The target is the bacterial regulatory protein MerR.

Target sequence: MQTYRTQELAVLTGVHPNTVRLYEKLQFITQANRKENGYRVFTELQVLQIRFARLALRSEVLHHGLRDQALCIIRLCAGLDFQGAMKAVDRYLSSIEEELVRARSAISDVQAILNSKHHERDFTLTRKQAATQIGVTLDTLRNWELNGLIHTKRKQNGYRIYDGDDLRRLCIIRTLRLAGYSLMSILRLLNQLDEDAEPALEMILNTPSCSEDIISVCDRLIVSLEAASDDAKSLRSLLPSMMQLSKPSTIPPDFG

Starting minibinder: MLTEKERAEFRELFKQIFAEEDDNNEESADAFIEMLKIIFGEELDDEDFEFLKSLLKEYLKKKQ

Modelled complex:
């Protein structure tokens, strides 16, 4: 059986030796055995475990619940619980598919909002009323204002007011946020919608142009989720090989 | 943005990694920071990464 010191493992996997030590401390790989002189000894199993962990963590959409699931899969594999890891990968694939469905549905919902008639501007809400109607906290609404997603008018007394166009914009923001789109992606979309509306004095949106801009901005999330799904399928396909390397005798488990 | 508690946890983690008596002096801090970006990237802002870089430099100086 081929063995490796920390530095050799690092070279084989394309990481720094301190990354190997970090992965061991985080339980991303099976702990090294020690020689009589105290040096770490790794095997081919940890080579695959490092590659597995890097694959599991490479998608840019991995935050919140998806990242926790990816870390769970990595740690199950490091603990040699390959059947548990297989089940965890299947749950992870299902979670990614649910997010893909939500992301695609949000595009349709935003298109429907954009195709509806504009609200009249003679009705106004305070900040608290707008937050309540949209179903977000005042802190969330303030965060959106600070990030430039919404610019509100003020009454002569200085209070912020929200009209029907503002509420429509808040609905778009909330719809995309619930589907997992980042504030920066939403800001880019809203800036494009504002630019398309500015050439006309009447502020009338061209529906086909808005639809193409929405698709262009939103495709990055969907592409990233599709890449995460492909990576998860690759993780699933690696588990039998790792299980085989972990055993002294050699009938592969049924991963069906 | 890391909290004060989270910064203390990173100090302890770095201490454990770099205080172990492996012979490798840390010539390439960039590779280690790159790995932290992969693991923690979107939870950490630029100020957090400057903290982690300064912490790594502190431990590299101690190994001279």
């Amino acid at each position: 059986m081929q063995t490796y010191r920390t530095q050799e493992l690092a070279v084989l996997t394309g990481v720094h030796p301190n990354t190997v030590r970090l992965y061991e401390k985080l339980q991303f790989i099976t702990q090294a055995n020690r020689k009589e002189n105290g040096y770490r000894v790794f095997t081919e199993l940890q080579v695959l475990q490092i590659r597995f962990a890097r694959l599991a963590l490479r998608s840019e959409v991995l935050h919140h619940g998806l990242r926790d699931q990816a870390l769970c899969i990595i740690r199950l594999c490091a603990g040699l619980d390959f059947q548990g890891a297989m089940k965890a990968v299947d749950r992870y694939l299902s979670s990614i598919e649910e997010e893909l469905v939500r992301a695609r549905s949000a595009i349709s919902d935003v298109q429907a909002i954009l195709n509806s008639k504009h609200h009249e501007r003679d009705f106004t809400l305070t900040r608290k009323q707008a937050a309540t109607q949209i179903g977000v906290t005042l802190d969330t609404l303030r965060n959106w204002e600070l990030n430039g997603l919404i610019h509100t008018k003020r009454k002569q007394n200085g209070y912020r007011i929200y009209d029907g166009d503002d509420l429509r914009r808040l609905c778009i923001i909330r719809t995309l946020r619930l589907a997992g789109y980042s504030l920066m992606s939403i800001l880019r979309l809203l800036n494009q919608l504002d630019e398309d509306a500015e050439p006309a004095l009447e502020m009338i949106l061209n529906t086909p142009s808005c639809s193409e801009d929405i698709i262009s901005v939103c495709d990055r999330l969907i592409v990233s989720l599709e890449a995460a799904s492909d990576d998860a399928k690759s993780l699933r396909s690696l588990l039998p090989s790792m299980m085989q390397l972990s055993k002294p005798s050699t009938i592969p488990p049924d991963f069906g | 943005m890391l909290t004060e508690k989270e910064r203390a946890e990173f100090r302890e983690l770095f201490k454990q990694i770099f205080a172990e008596e492996d012979d490798n002096n840390e010539e390439s801090a960039d590779a280690f920071i790159e790995m932290l970006k992969i693991i923690f990237g979107e939870e950490l802002d630029d100020e957090d990464f400057e903290f982690l870089k300064s912490l790594l430099k502190e431990y590299l100086k101690k190994k001279q």

Every structure and binding outcome here is a computational prediction, with nothing measured at the bench.

The first step checks two binder replacements in silico, F to T at position 18 and D to I at position 23, and they look like a downgrade. Both sit in a loop. Neither the starting design nor the variant can be placed reliably on the target, so contacts offer no explanation. The starting design stays.

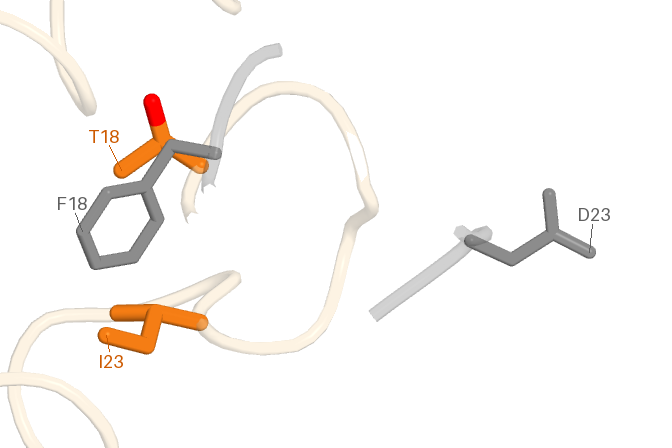
F to T at position 18 and D to I at position 23, with the old binder laid onto the new pose; old side chains are gray, new ones orange, and target residues (none close enough here) blue. Here and below, any dashes link polar atoms that lie close in one sampled model; the text follows the consensus of the predictions, so the two can differ.

For F to Y at position 40, in the binder's second helix, the predicted change in binding is an increase. The binder now settles into a definite position, with Y40 just grazing the target's L26. So light a touch hardly explains the benefit of an added hydroxyl, but this becomes the best design so far.

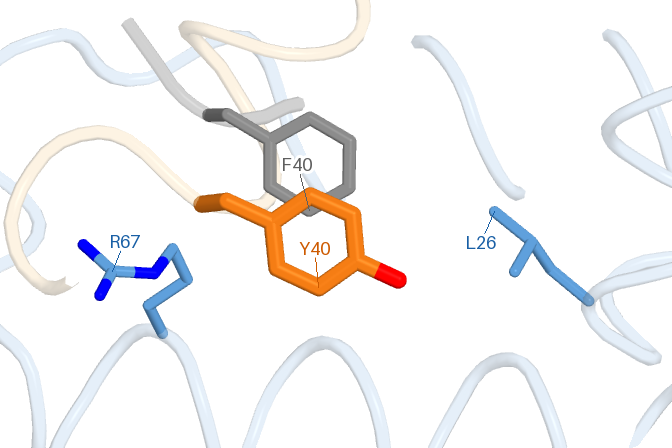
F to Y at position 40, beside target residues L26 and R67.

Carrying S to Q at position 28 and I to E at position 39, the modelled complex appears far less stable than the best design so far. These second-helix residues previously rested against the target's H16 and F28, respectively, and the variant has no dependable placement. Putting a charge beside a greasy phenylalanine may be costly, though either replacement could be responsible.

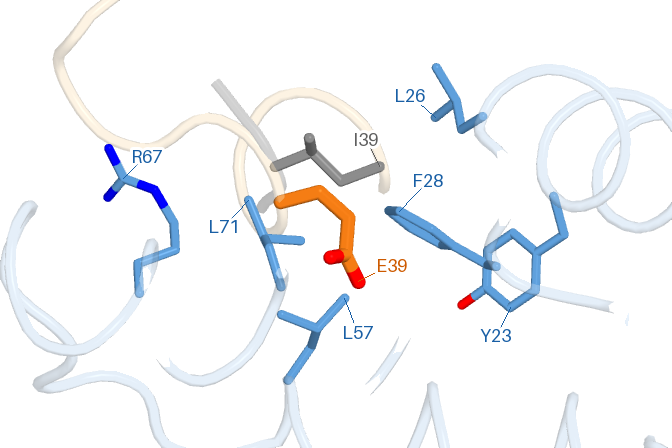
I to E at position 39, laid onto the earlier pose near target residues Y23, L26 and F28.

Here's the takeaway for L to Y at position 13: predicted binding deteriorates sharply. The leucine, in the first helix, nestles against the target's L22 and K25, whereas with tyrosine the binder's position becomes uncertain. The larger, more polar ring probably fits that spot poorly.

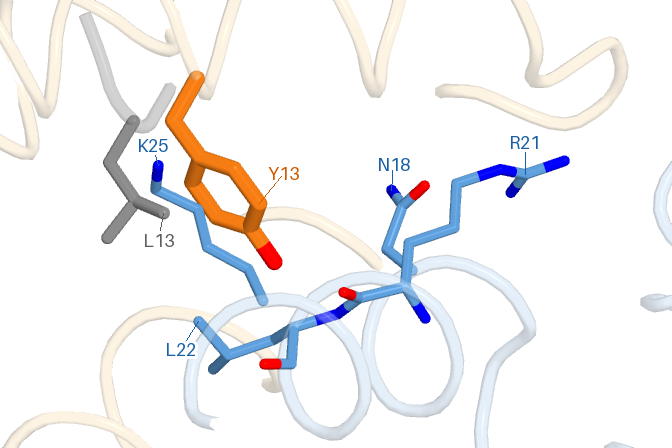
L to Y at position 13, with target residues L22 and K25.

E to R at position 20 leaves the binder's computed hold on the target looser. This loop glutamate forms a salt bridge with the target's R40, and the variant finds no clear way to dock. A likely reason is that reversing the charge turns attraction into repulsion.

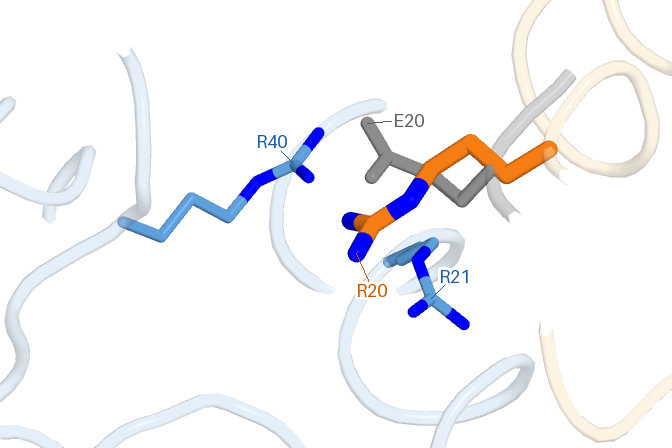
E to R at position 20, laid onto the earlier pose near target residues R21 and R40.

The next step pairs I to V at position 17 with M to E at position 35, and honestly, the prediction looks like a big improvement. In the first helix, valine keeps isoleucine's contacts with the target's N18, R21 and L22. In the second, methionine simply lay against the target's T19 and Y23. Glutamate still touches T19, but its carboxylate also hydrogen-bonds to Y23 and forms a salt bridge with the target's R54.

Nearby, the binder's I38 now meets the target's L57, and its I39 meets the target's L22 and L26. The new polar bonds are a tempting explanation, although this step cannot separate the two replacements. Both join Y40 in the best design so far.

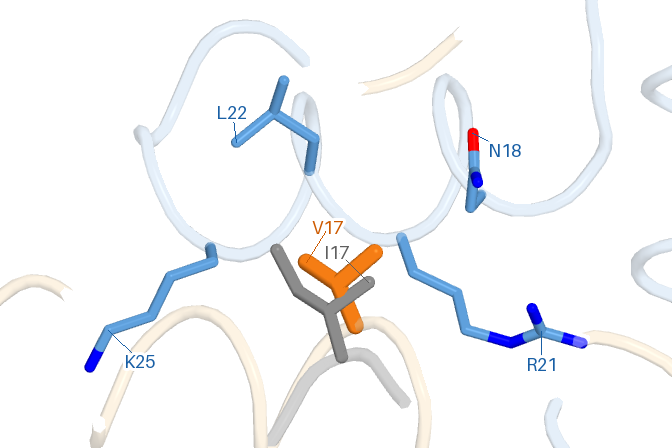
I to V at position 17, among target residues N18, R21, L22 and K25.

Checked in silico, E to L at position 42 looks like a downgrade. The second-helix glutamate lies against the target's R67, while leucine finds no lasting partner, and the binder's L13 also slips off the target's K25. An acidic side chain plausibly suits the positive arginine better.

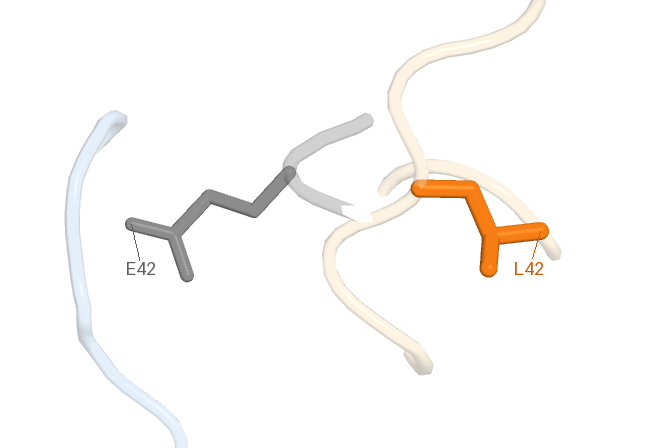
E to L at position 42, with the old binder laid onto the new pose.

With D to A at position 23 and L to F at position 36, predicted binding shows a large decrease. Alanine gives up the loop's salt bridge to the target's R21. Phenylalanine touches the target's L22 as leucine did, but the binder's I39 loses the target's L22 and L26. The missing charge, crowding along the second helix, or both may be to blame.

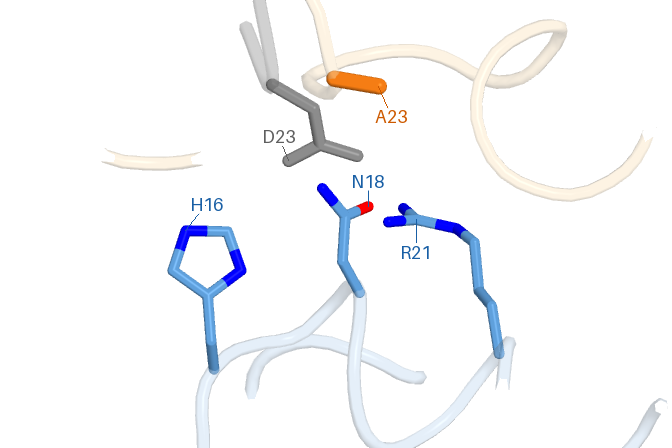
D to A at position 23, near target residues H16, N18 and R21.

Carrying F to M at position 32 and E to D at position 42, the modelled complex appears about as stable as the best design so far. Methionine preserves the contact with the target's L22. The shorter acid moves from the target's R67 to its H63, and the binder's E43 picks up a salt bridge to R67. Meanwhile, binder residues L36, I38 and I39 each lose some packing. Gains and losses seem to cancel, and neither replacement is kept.

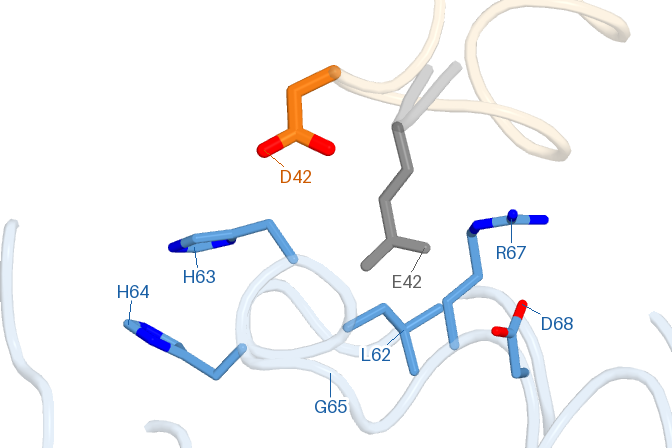
E to D at position 42, near target residues H63, H64 and R67.

The takeaway for V to A at position 17 with A to L at position 31 is that computed binding deteriorates badly. Valine reaches the target's N18, R21 and L22, but alanine reaches only N18. At position 31, the bulkier leucine loses the contact with the target's H16. Despite new contacts elsewhere, side-chain size seems to matter at one or both sites.

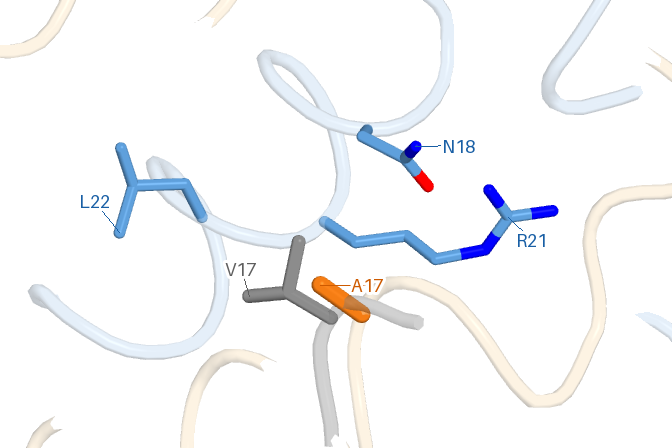
V to A at position 17, facing target residues N18, R21 and L22.

V to I at position 17 and L to R at position 36 leave the predicted hold far looser. Both old residues touch the target's L22, and the variant has no trustworthy placement. Since an earlier design docked with isoleucine at 17, suspicion falls more on the arginine, which brings a charge to a hydrophobic contact.

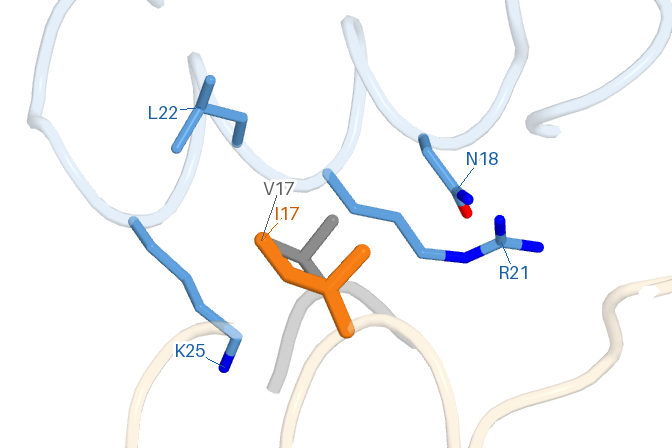
V to I at position 17, alongside target residues N18, R21, L22 and K25.

Next come E to D at position 21 and K to E at position 62, and frankly, this mutant looks like an improvement in the prediction. Neither the loop position 21 nor the third-helix position 62 touches the target consistently, before or after, so direct contacts don't explain the gain. Both replacements are carried forward in the best design so far.

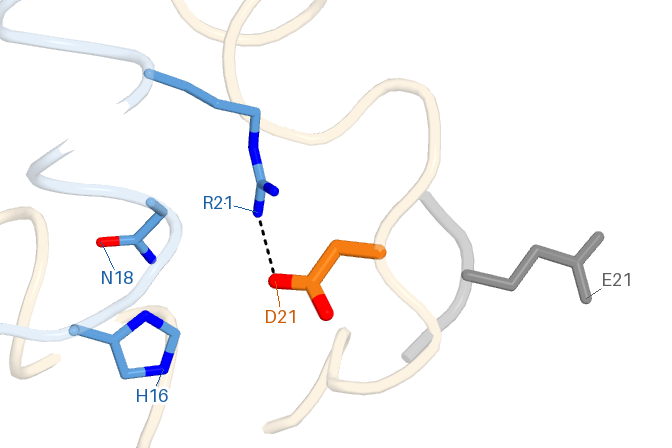
E to D at binder position 21, with target residues H16, N18 and R21.

An in silico check of F to H at both positions 18 and 32 suggests a major downgrade. In the loop, the binder's H18 sits more closely against the target's N18 than phenylalanine did. At position 32, however, a ring that pressed on the target's N18 and L22 gives way to one that only brushes L22. Hydrogen bonds to the target's H16 and R21 vanish too, though one to N18 appears. Histidine may be too polar to cover that leucine well.

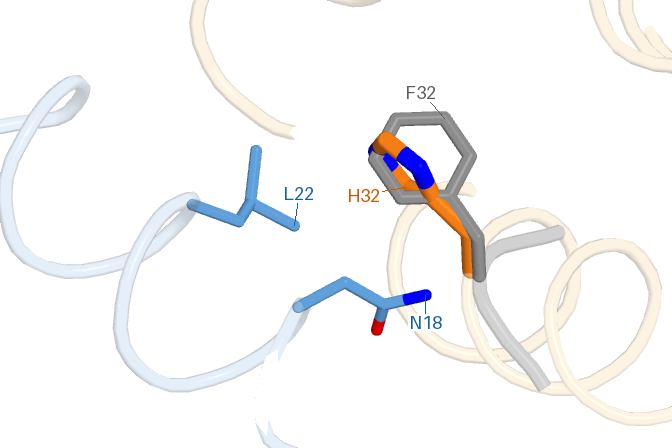
F to H at position 32, beside target residues N18 and L22.

For I to W at position 38, the expected change in binding is a decrease. Tryptophan retains the contact with the target's L57 and the backbone hydrogen bond to its R67, and also reaches its R54 and R58. Yet backbone hydrogen bonds to the target's N18 and R21 disappear, along with the packing of binder I39 on target L26. The big ring seems to gain local contact by nudging the rest of the binder out of place.

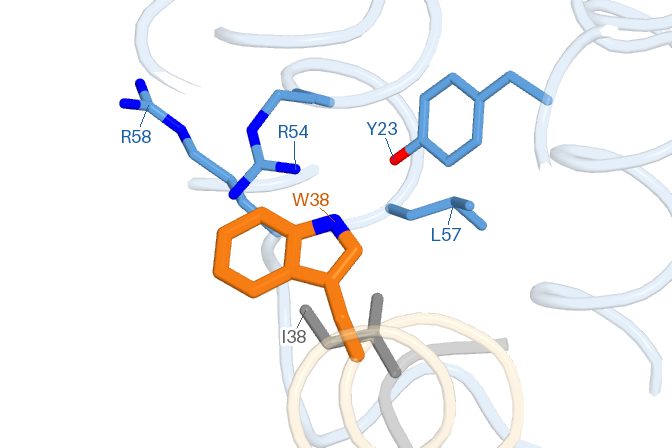
I to W at position 38, among target residues Y23, R54, L57 and R58.

With I to M at position 38, the computed complex appears about as stable as the best design so far. Methionine keeps the same links to the target's L57 and R67, perhaps because it is flexible and close to isoleucine in size. Elsewhere, contacts are gained at the target's H63 and H64 and lost at its H16 and L22. Isoleucine stays.

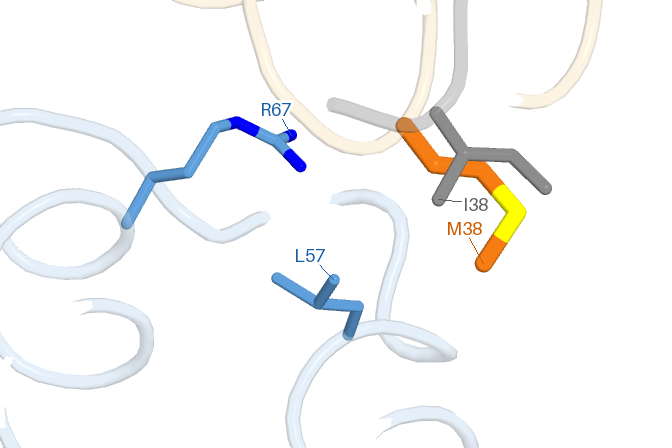
I to M at position 38, with target residues L57 and R67.

Here's the upshot of E to Y at position 35: predicted binding deteriorates steeply. Glutamate fits against the target's T19, L22 and Y23 while bonding to its Y23 and R54. With tyrosine, no convincing docking remains. This lone replacement supports a central role for E35, probably because a bulky, neutral ring can match neither its fit nor its salt bridge.

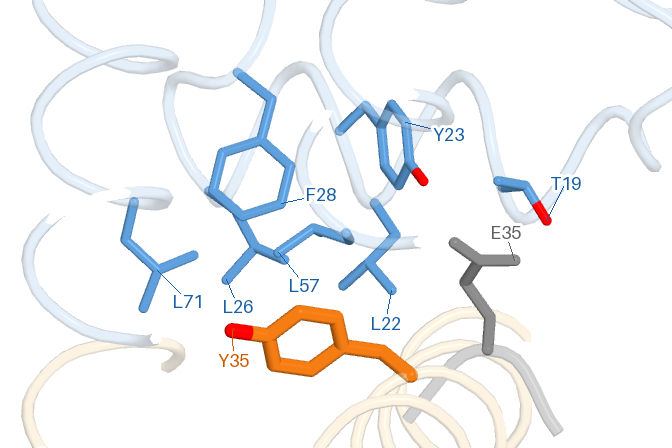
E to Y at position 35, near target residues T19, L22 and Y23.

L to I at position 13 and E to F at position 42 leave the modelled grip much looser. Where leucine sat against the target's L22 and K25, isoleucine only skims its L22 and L26. Phenylalanine trades the target's R67 for its H63, and hydrogen bonds to its H16, N18 and R21 are lost. Either the altered branching or the missing acid could contribute, and both replacements are dropped.

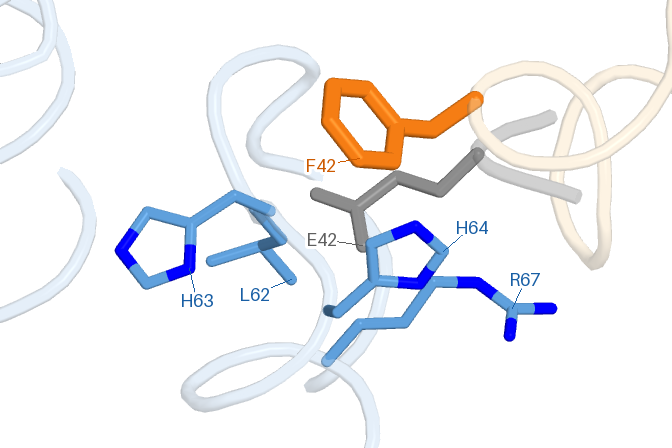
E to F at position 42, beside target residues L62, H63, H64 and R67.

The best design overall combines F to Y at position 40, I to V at 17, M to E at 35, E to D at 21 and K to E at 62. It is predicted to bind far better than the start, with a confidently modelled interface.

Final sequence: MLTEKERAEFRELFKQVFAEDDDNNEESADAFIEELKIIYGEELDDEDFEFLKSLLKEYLKEKQ

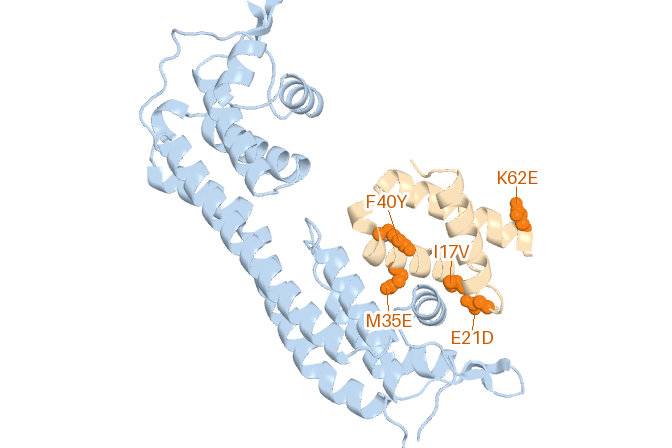
The whole final complex, with the target pale blue, the binder pale orange and the side chains that differ from the start as orange spheres.

For this target, the predictions favor a binder that covers the patch around the target's L22, L26 and F28 with snug hydrophobic side chains, here L13, V17, F32, L36 and I39. Binder position 38 does best with a medium-sized one, isoleucine or methionine, against the target's L57. The binder's small S28 and A31 sit by the target's H16, and tyrosine is preferred to phenylalanine at binder position 40.

Around that patch, the predictions favor acids facing the target's arginines. Foremost is the binder's E35, which pairs with the target's R54 and Y23, followed by acids at binder positions 20 and 42 and possibly 23. They argue against large rings at 13, 35 and 38. More tentatively, since the evidence comes from paired replacements, they also discourage charges at 36 and 39, a polar ring at 32, extra bulk at 28, 31 and 36, and trimming position 17 to alanine.